A minibinder against Fretibacterium adenosylcobinamide kinase

An isoleucine on a β-strand of adenosylcobinamide kinase from Fretibacterium marked this site, offering a binder both a backbone to pair with and a nonpolar side chain to lean on. All structures and changes in binding described here came from computation, and none was seen in an experiment.

Target sequence: MHLIIGGRYSGKRAYALTLFPEGVQVLICDLAREQPEAVTEAGLAINLQEAVRTLLRRDTDATEFFTARLERLRHSVLVGDEVGSGVVPVDPFERLWRDETGFLYQMLAREAERVDRVWAGIPTRLKG

Starting binder sequence: SDVQTAFKFPAKKSDRFYIFVLDKVDGEITVERWNDEGLTEEEEKEAEEYLEIALEIYKKRISQ

Predicted structure:
Amino acid sequence: MHLIIGGRYSGKRAYALTLFPEGVQVLICDLAREQPEAVTEAGLAINLQEAVRTLLRRDTDATEFFTARLERLRHSVLVGDEVGSGVVPVDPFERLWRDETGFLYQMLAREAERVDRVWAGIPTRLKG
Amino acid sequence: SDVQTAFKFPAKKSDRFYIFVLDKVDGEITVERWNDEGLTEEEEKEAEEYLEIALEIYKKRISQ
Repeated sequence: MHLIIGGRYSGKRAYALTLFPEGVQVLICDLAREQPEAVTEAGLAINLQEAVRTLLRRDTDATEFFTARLERLRHSVLVGDEVGSGVVPVDPFERLWRDETGFLYQMLAREAERVDRVWAGIPTRLKG
Repeated sequence: SDVQTAFKFPAKKSDRFYIFVLDKVDGEITVERWNDEGLTEEEEKEAEEYLEIALEIYKKRISQ
């Protein structure tokens, strides 16, 4: 499994596609639009932080949800926005979302074979 | 959109590539282009040719 994290508009999605062979159709799961259960049906998942929102609204632990699916995600590329930078939200849900997204990213980074951070279009390998 | 698909094509005269993300939303095919900044006129023409190929492949796949 490959984890790619970066700021909004950092170029992390285009970078993720460099990890796939030429001439291959890459199915994309957009977790801002699709149910989190679809994450195992595509080679590339984007908006990983939005799956956390959806799971929180269902009262489901996001780290447990993804842990149960790790075997099926072993060849997947997962892309998410960095959270916890900028102004701390006043809304209790947004604070919880930031914390739970951070916990999910910690677990995924431990289990991933490769972790990259993309900043200003520049990928940096953090693990693997 | 459970059919969102990325297509990646190499440029013929450089080491860049073109990315087209196709989806079907409310019965309509939508196209996003990623990695499309700074294209020359020649590269825009090449990208348009690849987009036609991607659309043909995508339409065939989603009709199955």

That isoleucine was I28. The first strand of the 64-residue binder ran beside it, with binder Q4 and A6 making backbone hydrogen bonds to target I28 and V26. Binder A6, I19 and W34 gathered around L17 on a target helix. Swaps always refer to binder positions, and each mutant was made from and compared with the running best, initially the starting design.

Q4E ranked worse. Binder Q4 had paired with and rested against target I28, whereas the mutant could not be placed reliably. Glutamate can make the same backbone bond, so its charge, close to target D30, was a plausible cause.

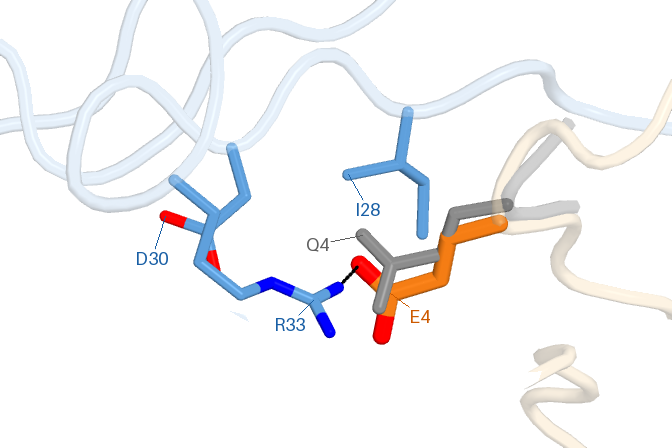
Q4E beside target I28, D30 and R33, with the old side chain in gray, the new one in orange and target residues in blue. In every panel, a dashed line is a polar contact in that particular model; the discussion ignores those that don't recur across predictions.

Q4R+K8V was a poorer predicted binder, with no dependable pose. Binder K8 had hydrogen-bonded to the backbone of target L17 and F20, which a valine side chain cannot do. That may have been the cost, though the swaps were not separated.

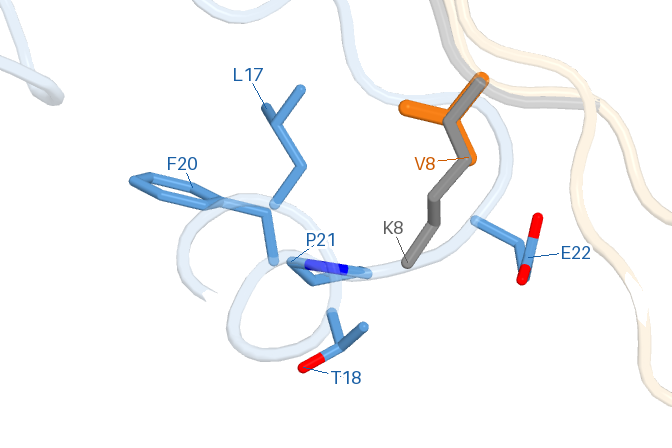
K8V, laid onto the earlier design's pose, near target L17, F20 and E22.

F17S was predicted to be harmless, ranking about the same, and was not kept. On the binder's second strand, F17 had held no steady contact. Serine hydrogen-bonded to target E22, and binder K8 gained a backbone bond to target G23, without evident benefit.

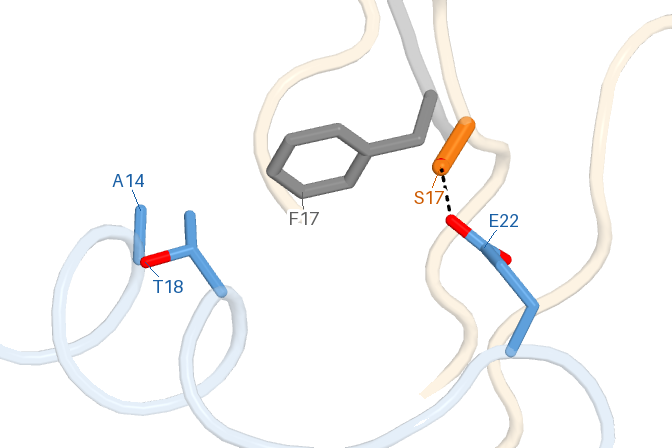
F17S with target A14, T18 and E22.

E32D+R61I was predicted to be harmful. Binder E32 had lacked a steady partner, while R61, on the binder's helix, had hydrogen-bonded to target Q25. Isoleucine cannot make that bond, but without a trustworthy pose neither swap could be blamed.

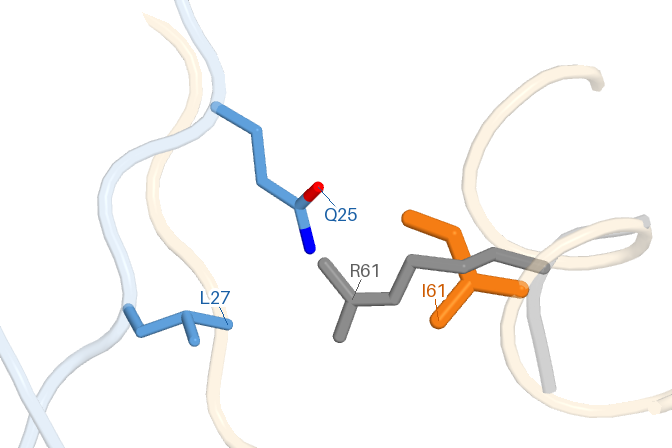
R61I near target Q25 and L27.

A6Y+F9R ranked worse, and its placement was uncertain. Binder F9 had made no lasting contact, but A6 had been tucked against target L17 and I28. A tyrosine there may have been too bulky to let the strands pair.

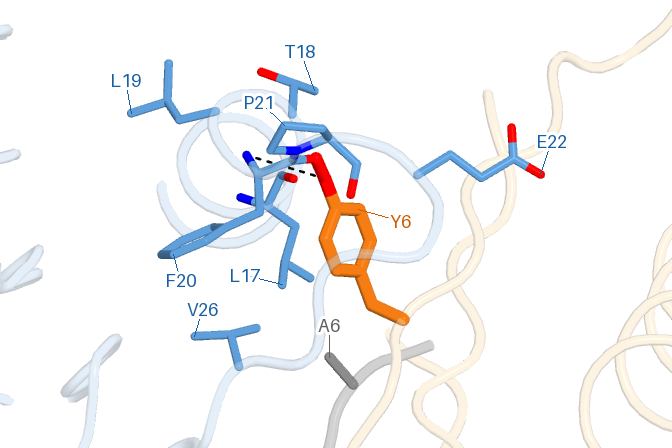
A6Y among target L17, F20 and V26.

D2L ranked far better and became the running best. In a loop near the binder's N-terminus, aspartate had only grazed target E34, whereas leucine settled against target L27, C29, E34 and E41. The swap probably both buried nonpolar surface and removed a negative charge from beside the glutamates.

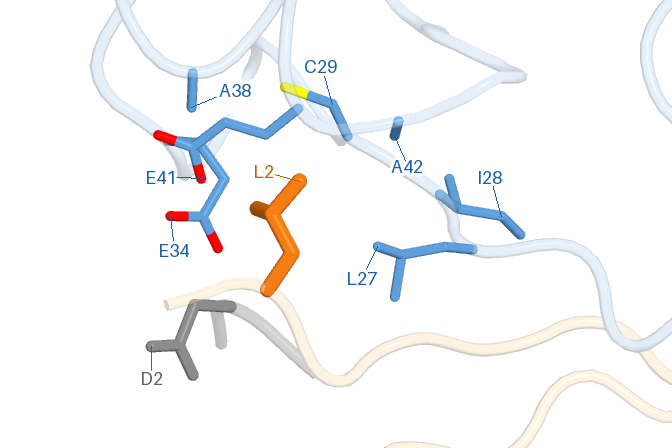
D2L with target L27, C29, E34 and E41.

F17S, now alongside L2, again left the ranking about level and was set aside. Serine replaced the ring's contact with target E22 by a hydrogen bond, and binder K8 gained a salt bridge to target E22 and a backbone bond to G23. Such polar bonds may gain little because they compete with water.

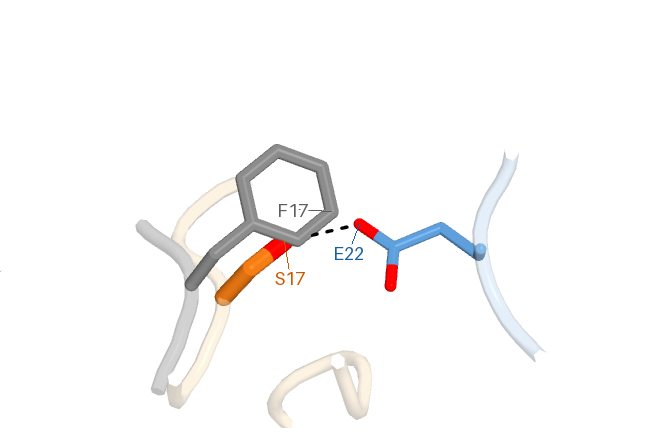
F17S next to target E22.

L2Y+P10K was a far poorer predicted binder and had no reliable pose. Binder L2 had occupied the patch around target L27 and C29, and P10 had touched target E22. Tyrosine may have fitted the patch badly, although replacing the proline could also have mattered.

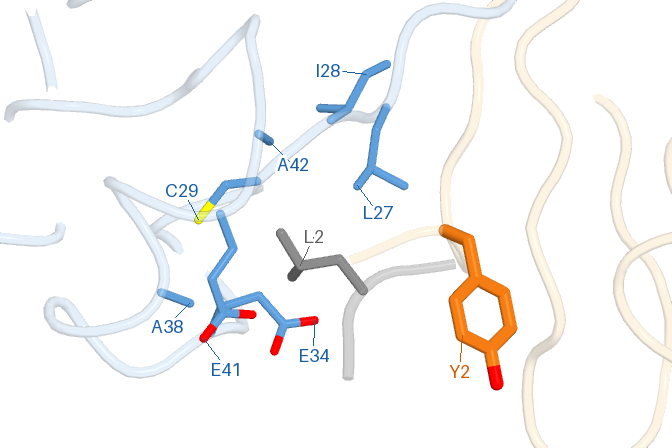
L2Y, laid onto the earlier design's pose, with target L27, C29, E34 and E41.

L2I+K8G ranked worse. Isoleucine kept target C29 and E34 and reached A38, but lost L27 and E41. Glycine gave up the lysine's hydrogen bonds to the backbone of target L17 and F20. Either loss could have explained the drop.

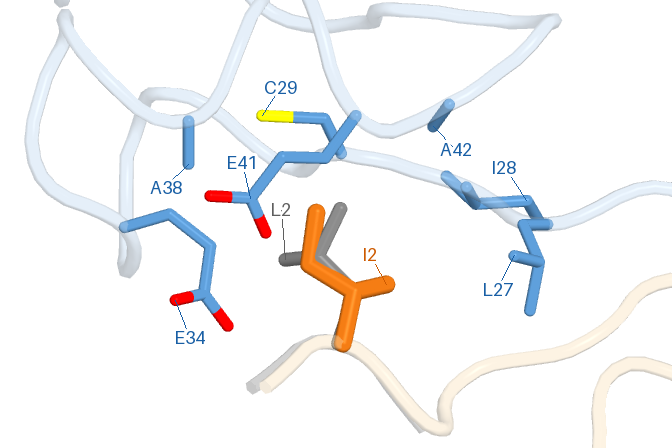
L2I with target L27, C29, E34, A38 and E41.

Q4Y+K8R was predicted to be helpful, and both swaps entered the running best. Tyrosine kept the backbone bond to target I28 and spread onto D30 and R33. Arginine preserved the lysine's hydrogen bonds, lay along target L17 and T18, and added a salt bridge to E22 and a backbone bond to G23. Both positions gained contacts, so the credit could not be assigned.

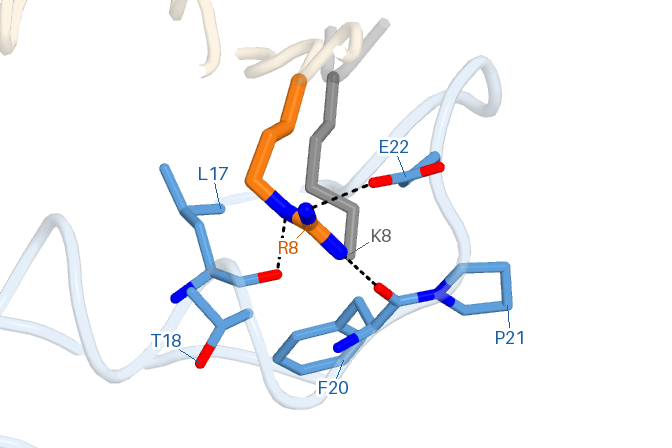
K8R with target L17, T18, F20 and E22.

Y4R+T5Y ranked better and took over as the running best. Binder T5 had touched only target Q25, while Y5 stretched across Q25, V26 and L27. Binder R4 kept the pairing with target I28, despite sitting near the like charge of target R33. Elsewhere, binder W34 reached target I46, and binder R8 lost its hydrogen bond to target L17. Broader coverage of the strand may have helped, but the swaps came together.

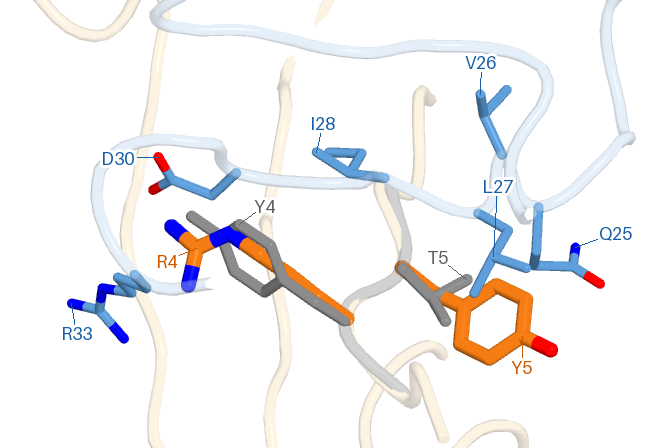
Y4R+T5Y along target Q25, V26, L27, I28 and R33.

R4Y ranked far worse. Tyrosine regained target D30 and R33, and binder R8 recovered contacts, while binder R61 lost its hydrogen bond to target Q25. These contacts did not explain so large a fall. The mutant did show that arginine was strongly preferred at position 4 with Y5 present, so T5Y alone was unlikely to account for the preceding gain.

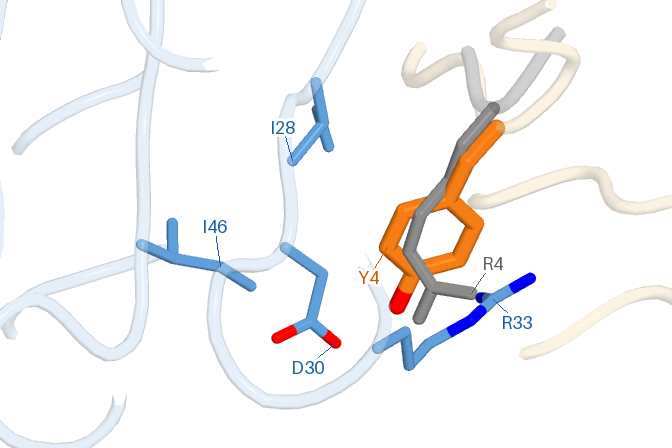
R4Y with target I28, D30, R33 and I46.

E32R was predicted to be very harmful. In the running best, E32 on the binder's third strand formed a salt bridge with target R33. The mutant had no settled pose, plausibly because reversing the charge turned attraction into repulsion.

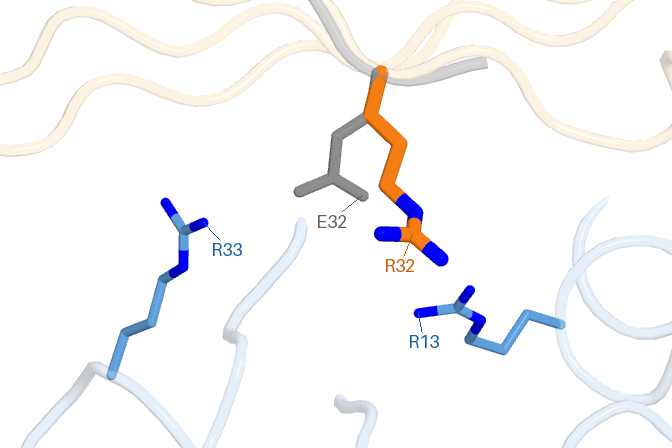
E32R, laid onto the earlier design's pose, near target R13 and R33.

L2Y on its own made a far poorer predicted binder. Where leucine had nestled against target L27, C29, E34 and E41, tyrosine merely brushed E34. The patch apparently could not accommodate the long, rigid ring.

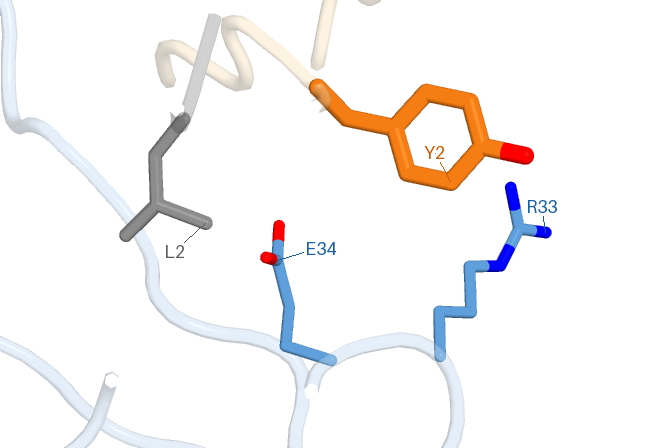
L2Y near target R33 and E34, with the old binder laid onto the new pose.

L2F+A6I ranked far worse and could not be positioned with confidence. It put a ring in the leucine's place and a branched side chain where alanine had fitted against target L17 and I28. Crowding at either spot was a reasonable explanation.

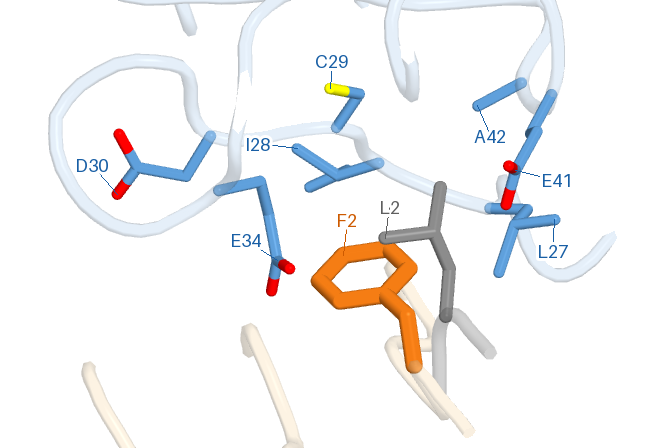
L2F, laid onto the earlier design's pose, with target L27, C29, E34 and E41.

R33M+R61I was predicted to be harmless but no improvement, and was not kept. The binder's own position 33 had no steady target contact before or after. Binder I61 rested against target Q25 in place of the arginine's hydrogen bond, suggesting that this bond was dispensable here.

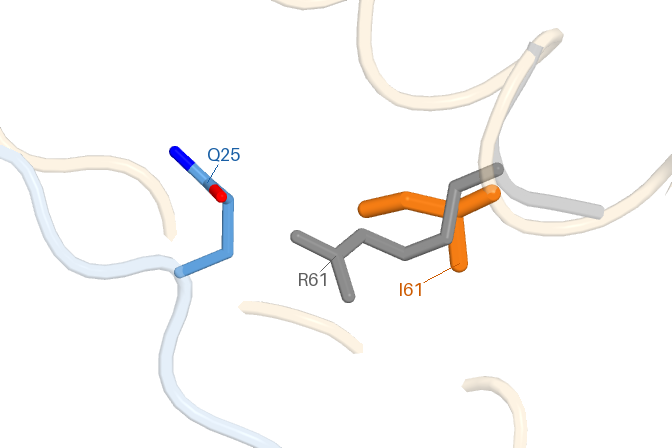
R61I beside target Q25.

F7M+E32Q ranked about the same, leaving the running best unchanged. Methionine lay against target Q25 as phenylalanine had. Glutamine lost the salt bridge to target R33, while binder R4 gained one to target D30 and binder R8 regained its bond to target L17. Those gains may have compensated, or a neutral residue at position 32 may simply have cost little.

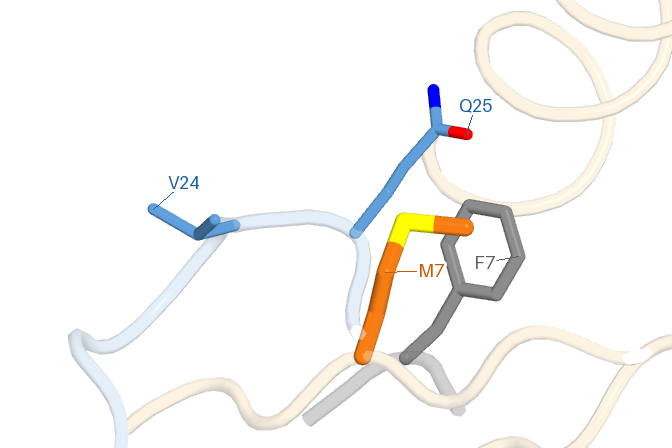
F7M with target V24 and Q25.

R4Y+F7Y was a much poorer predicted binder. Binder R4 had lain against target I28 and binder F7 against target Q25, but the mutant gave no credible pose. R4Y had been very harmful alone, so little could be concluded about F7Y.

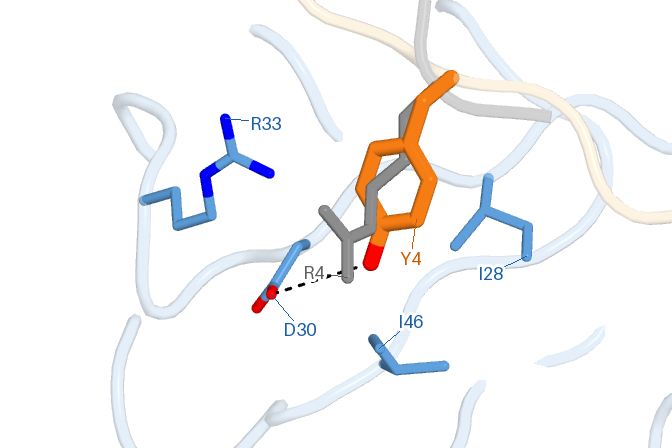
R4Y near target I28, D30, R33 and I46.

R4Y+A6Y ranked far worse, also without a dependable pose. It altered the residues that paired with the backbone of target I28 and V26. Bulk at position 6 may have contributed, though R4Y could have sufficed.

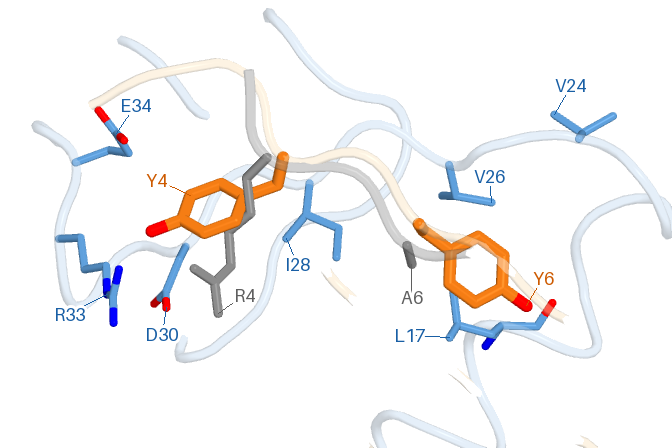
R4Y+A6Y, laid onto the earlier design's pose, with target L17, V26, I28, D30 and R33.

The best design overall was the one reached with Y4R+T5Y. It carried D2L+Q4R+T5Y+K8R relative to the start and was a far better predicted binder, with a confidently modelled interface.

Final binder sequence: SLVRYAFRFPAKKSDRFYIFVLDKVDGEITVERWNDEGLTEEEEKEAEEYLEIALEIYKKRISQ

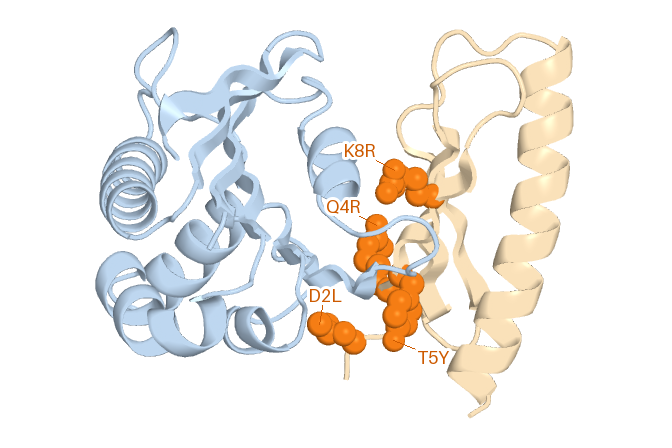
The whole final complex, with the target in pale blue, the binder in pale orange and side chains that differ from the start as orange spheres.

The predictions favored a binder strand paired with target V26 and I28 through positions 6 and 4, supported by binder I19, V21 and W34 around target L17 and I28. The clearest side-chain preferences were leucine at position 2, against target L27 and C29, and arginine over tyrosine at position 4 when Y5 lay along the target strand. A small residue at position 6 and a long, positive hydrogen-bond donor at position 8 also appeared favored, though that evidence came only from combined swaps. Facing target R33, the best design had acidic D23 and E32, and glutamine at position 32 was tolerated in a paired swap. Binder positions 7, 17, 33 and 61 each accepted a substitution with little effect.

The predictions argued against aspartate or an aromatic ring at position 2, glutamate at position 4, arginine at position 32 and, less certainly, bulk at position 6 or a short residue at position 8. Extra contacts alone did not reliably make a better predicted binder.